Side-chain replacements in a minibinder against an XRE family regulator

A binder at this site faces a mixed chemical problem: exposed hydrocarbon side chains lie among hydroxyl and charged groups, and covering the first kind risks stripping water from the others. The target is an XRE family transcriptional regulator from Jiangellaceae, possibly a single domain of it, and the binder is an 82-residue helical minibinder. All structures and binding effects described here come from computation and are not experimental results.

Target sequence: MPDTAPTPAGRISETFRLRREVYDRLVEAKGAGTVEQQVRLTGVARATLFRIRGGDPPSLTSAVKIADALGVPLNALFERVKDTA

Starting binder sequence: SEREDVRKFFRRARRKLRRFIRLVEAGEASEEDIALMRNYIEDSKNIEEYFRDELAGSPEMRELVREIVRALRRLKRLLEAA

Backbone model:
């Protein structure tokens, strides 16, 4: 195990992150204020949705499912992590 | 357009997967990033089924998804071998 290999600075975690405030407003507008309602609305499994809402990078399928359910482009919902620093 | 937004997202994902494969091959990927990528792989396992209509109607989308699926399979094998 290479203990000296550095984690590439932010490059691995520089994937996409949900814009949580935008997401929250859009699900509220769709009447999906509870997590159960959001699972039904998006078709994304509860554990996966929880991870994405918490800032974990989405898979391609999950990202598109959420954007489709909310009727917005992907760029409206997801941002690159490094671009926010 | 909405389809262009999806294609841009897929191209970025393809680039990130290829980069991450190189980091794993070099022994430079962190345990944290590996754990995140394992979730990403699992959440992507039905990608072709979900995009069935787009794949039928777009050669460009077929090529992008094929390359992404190939990259995911390679990454999965690398992570299982470690």
């Amino acid at each position: 195990m290479p203990d000296t290999a550095p984690t590439p600075a932010g490059r691995i975690s520089e994937t996409f992150r949900l814009r949580r405030e935008v997401y929250d407003r859009l699900v509220e507008a769709k009447g999906a204020g509870t997590v159960e309602q959001q699972v039904r609305l998006t078709g994304v499994a509860r554990a996966t949705l929880f991870r994405i809402r918490g800032g974990d990078p989405p898979s391609l399928t999950s990202a598109v499912k959420i954007a489709d359910a909310l009727g917005v482009p992907l760029n409206a919902l997801f941002e690159r992590v490094k671009d926010t620093a | 357009s909405e389809r262009e937004d999806v294609r841009k997202f897929f191209r970025r994902a393809r680039r990130k997967l290829r980069r991450f494969i190189r980091l794993v091959e070099a022994g430079e990927a962190s345990e944290e990033d590996i754990a995140l990528m394992r979730n990403y792989i699992e959440d992507s396992k039905n990608i072709e089924e979900y995009f069935r209509d787009e794949l039928a109607g777009s050669p460009e989308m077929r090529e992008l998804v094929r390359e992404i699926v190939r990259a995911l399979r390679r990454l999965k094998r690398l992570l299982e071998a470690a």

Every replacement is made in the binder. Each trial is compared with the reference, the best design so far, which at first is the starting design.

Trial 1. What follows from D5E and F10A in helix 1, with Y50I in helix 2?

Prediction: The variant is a far poorer predicted binder, with no reliable placement on the target. In the reference, binder D5 rests on target L74 and binder F10 on target L60, while binder Y50 covers target T61, V64 and K65 and hydrogen-bonds to D68. Removing two aromatic rings probably leaves nonpolar surface uncovered, though the three effects cannot be separated.

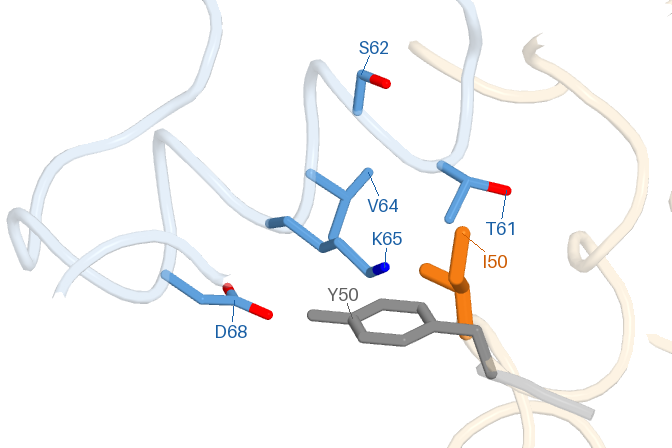
Y50I overlaid on the reference pose, with the old side chain gray, the new one orange and target T61, V64, K65 and D68 blue. Throughout, dashed lines are the polar contacts of just the one model drawn; only those that persist from model to model count as bonds in the text.

Trial 2. How does the design fare with F9G in helix 1 and Y50L?

Prediction: It becomes a much poorer predicted binder, and its position is uncertain. Binder F9 ordinarily sits among target F16, L60, A63 and L74. Glycine offers this hydrophobic cluster no side chain and tends to loosen helices, while leucine lacks the reach and hydroxyl of binder Y50. Either loss could matter.

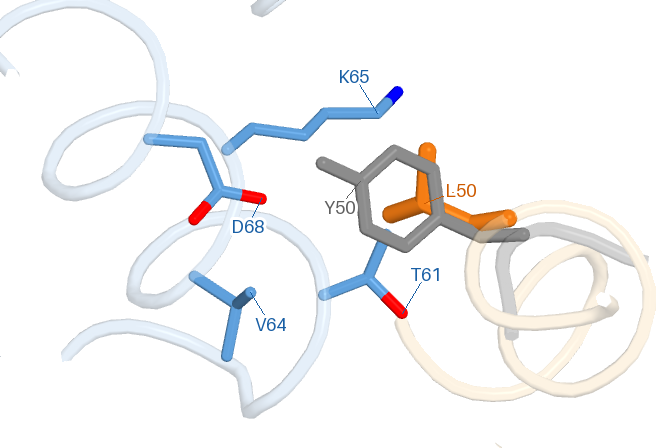
Y50L on the reference pose, beside target T61, V64, K65 and D68.

Trial 3. What happens when F20L in helix 1 joins D43Y and Y50M in helix 2?

Prediction: A far poorer predicted binder results, without a dependable bound arrangement. In the reference, binder D43 forms a salt bridge with target R51 and hydrogen bonds with T48 and S59, a polar setting that bulky, neutral tyrosine may fit badly. The other replacements remove rings that lie against target I12 and V64.

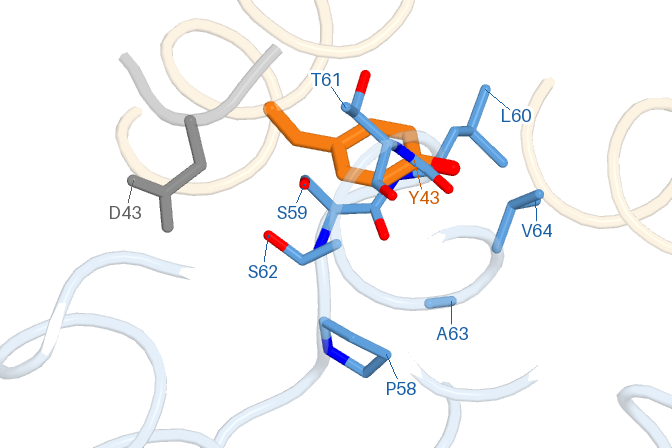
D43Y on the reference pose, alongside target residues P58 through V64.

Trial 4. What is the effect of F9I, D43N and the loop replacement S30T?

Prediction: This is a much poorer predicted binder that cannot be placed with confidence. Binder S30 only grazes target T7, so suspicion falls on the other two positions. Isoleucine lacks the broad face that binder F9 presents to the hydrophobic cluster, and asparagine keeps the size of aspartate but loses the charge that pairs with target R51.

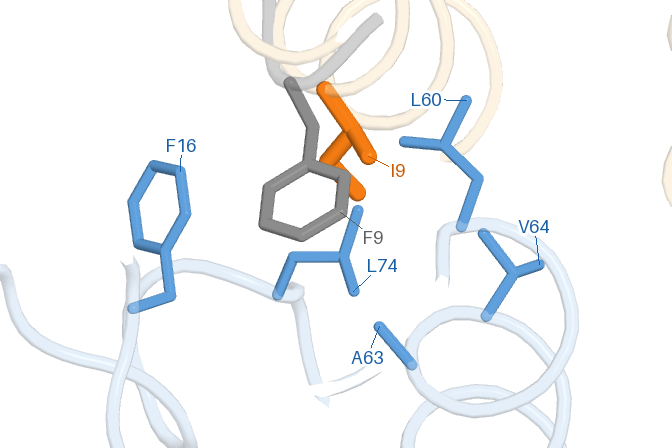
F9I on the reference pose, among target F16, L60, A63 and L74.

Trial 5. What comes of D43W and Y50L together with I68V in helix 3?

Prediction: They make a far poorer predicted binder whose docking is unresolved. Tryptophan may crowd the space beside target T48, R51 and S59. Leucine cannot make the hydrogen bond to target D68, and valine shortens a side chain that reaches target L60.

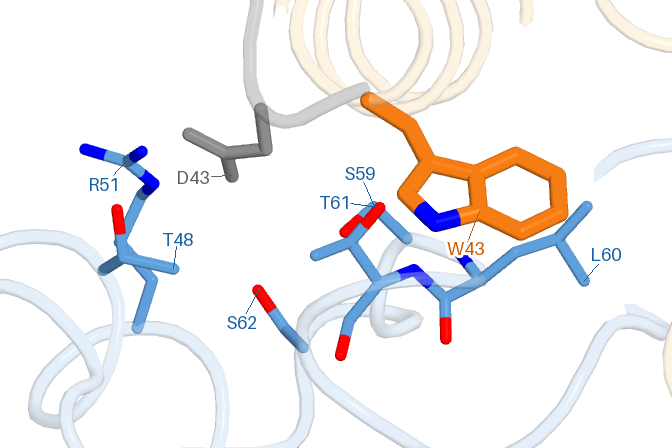
D43W on the reference pose, near target T48, R51, S59 and S62.

Trial 6. How do A13I in helix 1 and N39Y and S44Q in helix 2 affect the design?

Prediction: The outcome is a much poorer predicted binder with no trustworthy pose. In the reference, binder A13 meets target L60, binder N39 lies against target R51, and binder S44 brushes target S59, L60 and T61. All three replacements add bulk, which may hold the helices away from the surface.

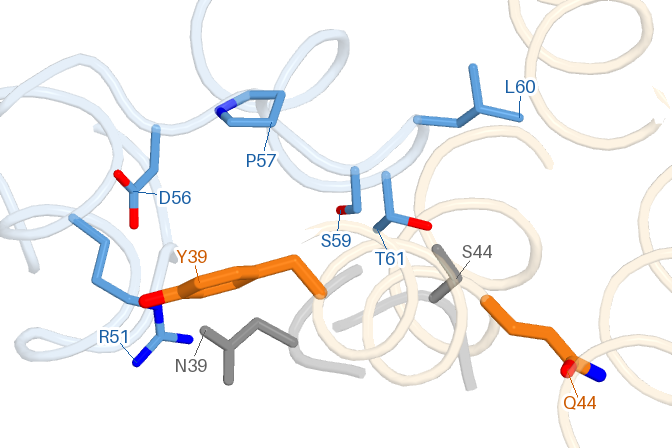
N39Y and S44Q on the reference pose, with target R51, S59, L60 and T61.

Trial 7. What do D33L and Y50F, both in helix 2, do?

Prediction: The pair gives a far poorer predicted binder, and no clear complex emerges. Binder D33 touches target I12, for which leucine would seem a reasonable partner. Phenylalanine keeps the ring of binder Y50 but drops the hydroxyl that bonds to target D68. That is a plausible cost, although D33L may also contribute.

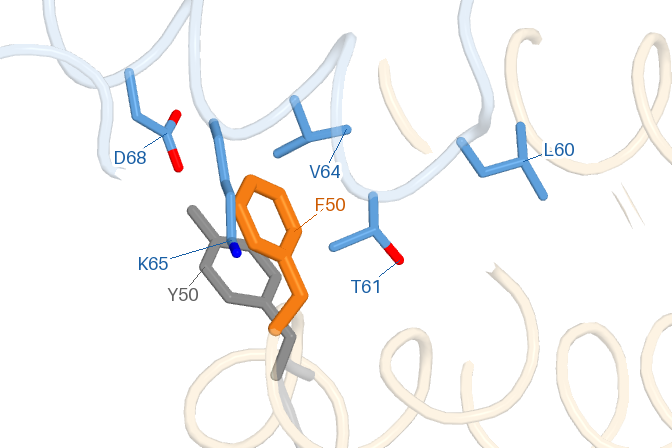
Y50F on the reference pose, facing target T61, V64, K65 and D68.

Trial 8. What follows from F51S in helix 2?

Prediction: This replacement alone makes a much poorer predicted binder, with no settled placement. Binder F51 lies against target V64, and small, polar serine is a weak substitute for that nonpolar contact. The ring appears important, whether for covering the target or for supporting the binder's own fold.

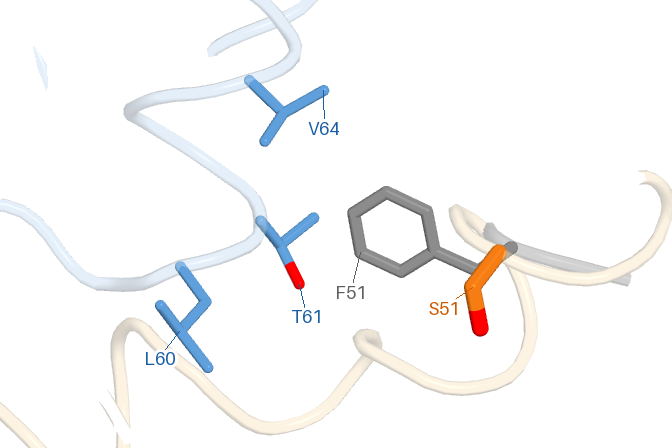
F51S on the reference pose, near target L60, T61 and V64.

Trial 9. How does the design respond to F9K with Y50F?

Prediction: It is a far poorer predicted binder, and its bound geometry is unreliable. Lysine would bring a charge among target F16, L60, A63 and L74, where burial is likely to be costly. Y50F again removes the hydrogen bond to target D68, but again has company, so its share is unknown.

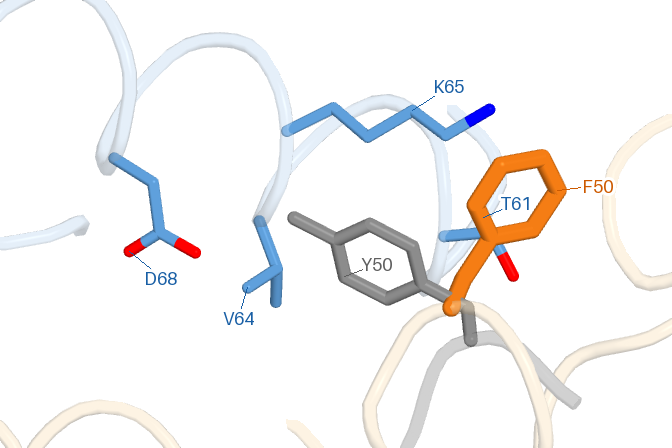
Y50F superimposed on the reference pose, with target T61, V64, K65 and D68.

Trial 10. What is the effect of K16F in helix 1?

Prediction: The variant is a far better predicted binder and becomes the reference. Binder K16 only skims target E14, whereas the new phenylalanine rests on target I12 and T15. Binder F9 also gains contact with target F78. A rigid, nonpolar ring probably covers this stretch more effectively than a flexible, charged chain.

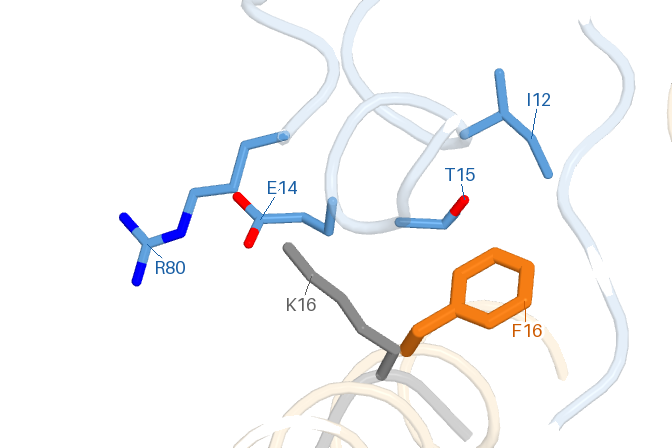
K16F beside target I12, E14, T15 and R80.

Trial 11. What happens with F9Y in helix 1 and D33E and L36I in helix 2?

Prediction: Together they give a better predicted binder, and all three pass into the reference. Binder Y9 keeps the contacts with target F16, L60, A63, L74 and F78, and binder E33 stays on target I12. Binder I36 retains target D56 and adds P57, which binder Y40 now reaches too. Fuller coverage of that proline may explain the gain, but no replacement can be credited individually.

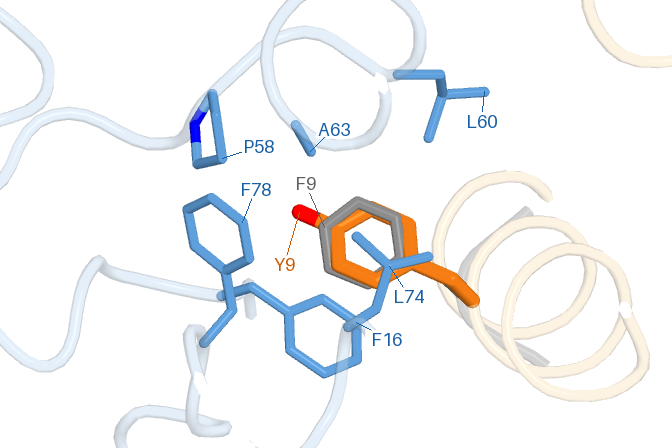
F9Y among target F16, L60, A63, L74 and F78.

Trial 12. What comes of K8R in helix 1 with Y40I and D43N in helix 2?

Prediction: A much poorer predicted binder results, lacking a credible pose. Binder K8 has no consistent partner on the target, but binder Y40 spreads over target P57, P58 and S59, a span that isoleucine is unlikely to match. D43N, as in trial 4, removes the charge opposite target R51.

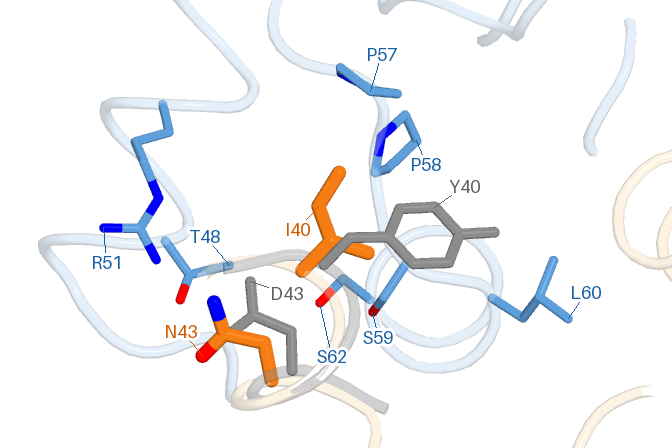
Y40I and D43N on the reference pose, near target T48, R51, P57, P58 and S59.

Trial 13. How does the design fare with D5E, N39E and D43R?

Prediction: It is a far poorer predicted binder whose placement is left in doubt. Arginine at binder position 43 would face the like charge of target R51, and glutamate at binder position 39 does not rescue the combination. Lengthening binder D5 may also disturb its contact with target P73 and its hydrogen bond to the backbone of target L74.

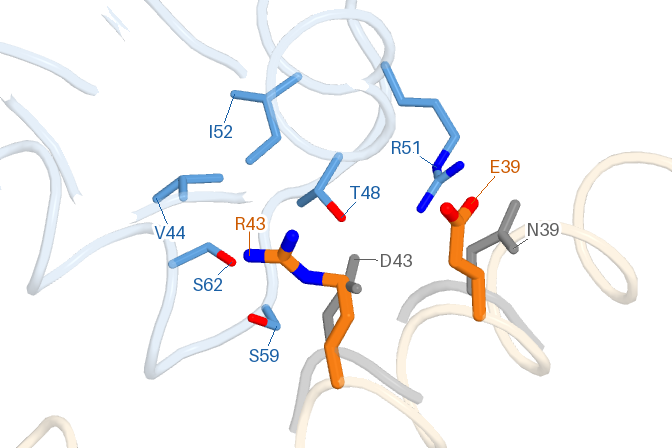
D43R and N39E on the reference pose, with target T48, R51, S59 and S62.

Trial 14. What do F20Y and Y50N do together?

Prediction: They yield a much poorer predicted binder. Binder N50 touches and hydrogen-bonds to target T61 but no longer covers V64 and K65. Binder Y20 remains on target I12, yet binder F16, E33 and M37 all lose that residue. The new hydrogen bond and an added contact between binder F51 and target L60 apparently cannot repay the lost packing.

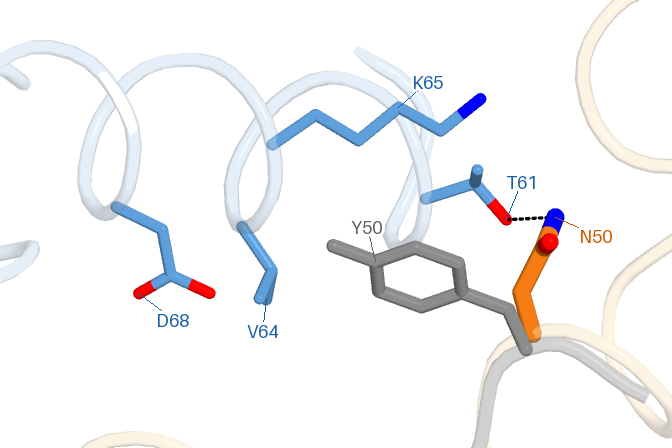
Y50N beside target T61, V64, K65 and D68.

Trial 15. What follows from R19M in helix 1 and I36L?

Prediction: The design becomes a far poorer predicted binder with no well-defined complex. Methionine cannot keep the salt bridge between binder R19 and target E14, and leucine may give up the contact of binder I36 with target P57. Earlier references dock with leucine here, which points toward R19M without proving it responsible.

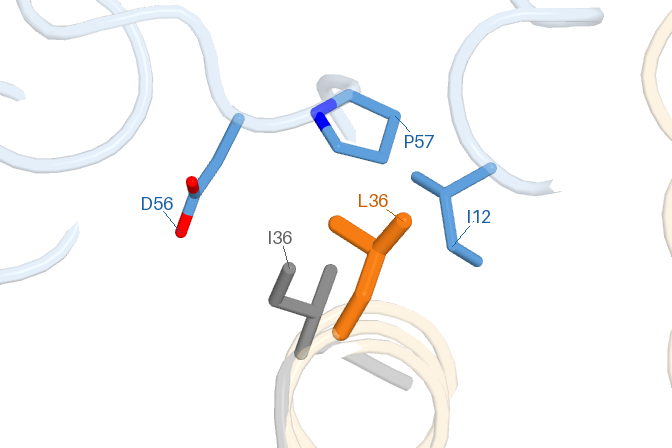
I36L on the reference pose, near target I12, D56 and P57.

Trial 16. How do E33A and F51Y affect the design?

Prediction: The result is a much poorer predicted binder. The contacts do not explain it: binder A33 still meets target I12, binder Y51 still meets target V64, and binder F10 even gains V64. One possibility is that the added hydroxyl is unwelcome in nonpolar surroundings.

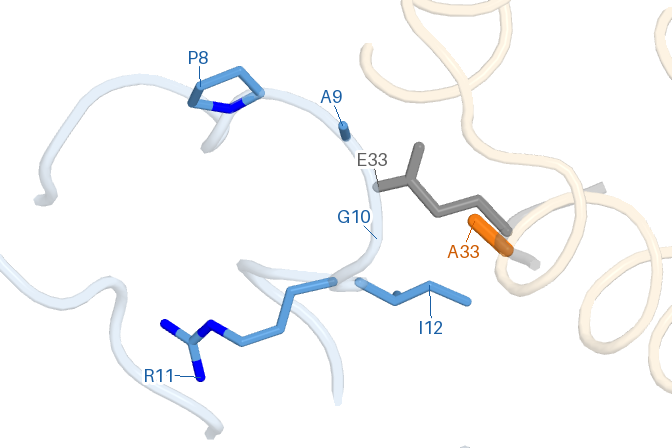
E33A alongside target residues P8 through I12.

Trial 17. What is the effect of D5E and V6I, neighbors in helix 1?

Prediction: The variant is about as good a predicted binder as the reference, which is kept. Binder E5 loses the hydrogen bond to the backbone of target L74 and only brushes L74 and N75. Binder I6 makes glancing contact with target L74, where valine sits against both V64 and L74. Elsewhere, binder F51 gains target L60, and binder E2 nears the like charge of target D68. This end of the helix seems to tolerate some rearrangement.

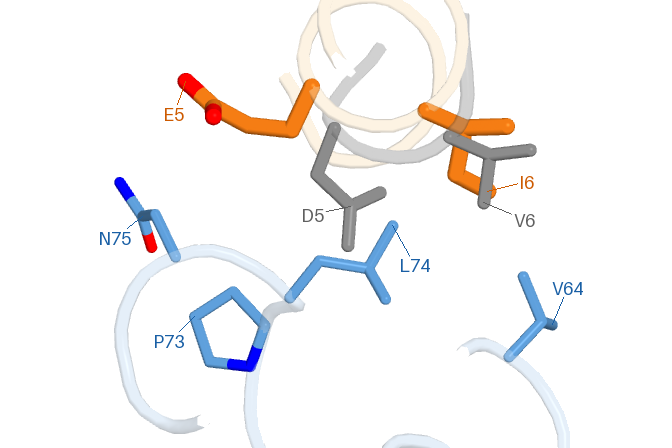
D5E and V6I near target V64, P73, L74 and N75.

Trial 18. What happens when F20W accompanies E33A?

Prediction: This is a better predicted binder, and both replacements enter the reference. Both old side chains touch target I12; now binder W20 lies on target P57, and binder A33 has no lasting contact. Binder F16 and M37 also leave target I12, with binder F16 gaining target E14 and the target's own F16. Aromatic faces pair well with proline, so the larger ring may favor this arrangement, though neither replacement is tested alone.

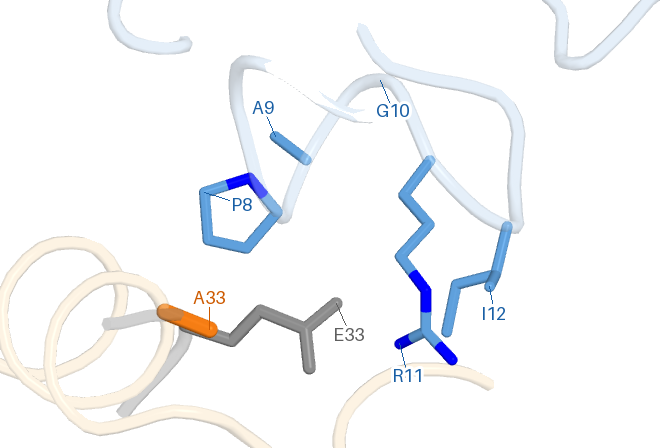
E33A with target P8, A9, G10, R11 and I12.

Trial 19. How does the design respond to F16K?

Prediction: Restoring lysine makes a far poorer predicted binder, so the reference stands. Binder K16 still touches target E14 and T15 but loses target F16, and binder Y40 loses target P57. Together with trial 10, this suggests that the ring supplies packing that lysine cannot.

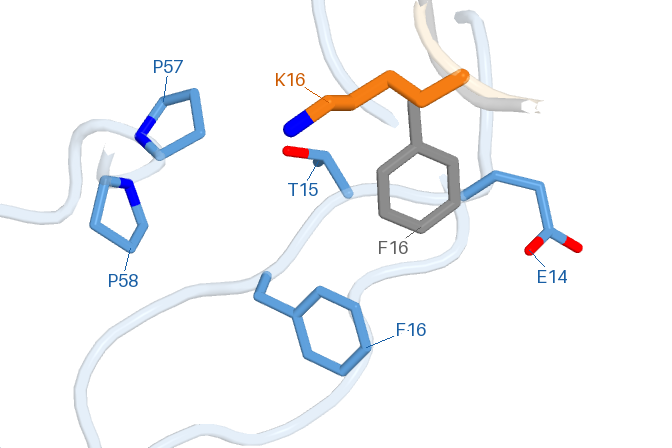
F16K beside target E14, T15, F16, P57 and P58.

The best design overall comes from trial 18. It differs from the start by F9Y, K16F, F20W, D33A and L36I, and it is a far better predicted binder with a confidently modelled interface.

Final binder sequence: SEREDVRKYFRRARRFLRRWIRLVEAGEASEEAIAIMRNYIEDSKNIEEYFRDELAGSPEMRELVREIVRALRRLKRLLEAA

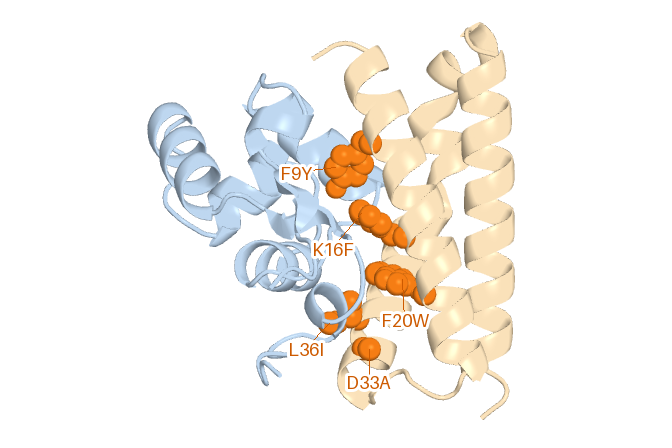
The whole final complex, with the target pale blue, the binder pale orange and side chains that differ from the start as orange spheres.

The predictions favor aromatic coverage of this target's nonpolar surface. The clearest evidence comes from single replacements, which support phenylalanine at binder position 16, against target E14, T15 and F16, and at binder position 51, against target V64. Combined replacements suggest tyrosine or phenylalanine at binder position 9 for the cluster around target L60 and L74, and tyrosine at binder position 50 across target T61, V64 and K65. Binder F10, A13, I47 and I68 surround target L60, while binder W20, I36 and Y40 gather on target P57.

At the polar patch, the predictions favor keeping the small, acidic binder D43, which pairs with target R51 in earlier references and hydrogen-bonds to target S59 and S62 in the final design. Every variant that replaces it is a much poorer predicted binder, although each carries other changes. The choices to avoid, on this computed evidence, are shrinking the interface rings, putting lysine at binder position 9 or 16, placing bulk or positive charge at binder position 43, and enlarging binder positions 13, 39 and 44 together.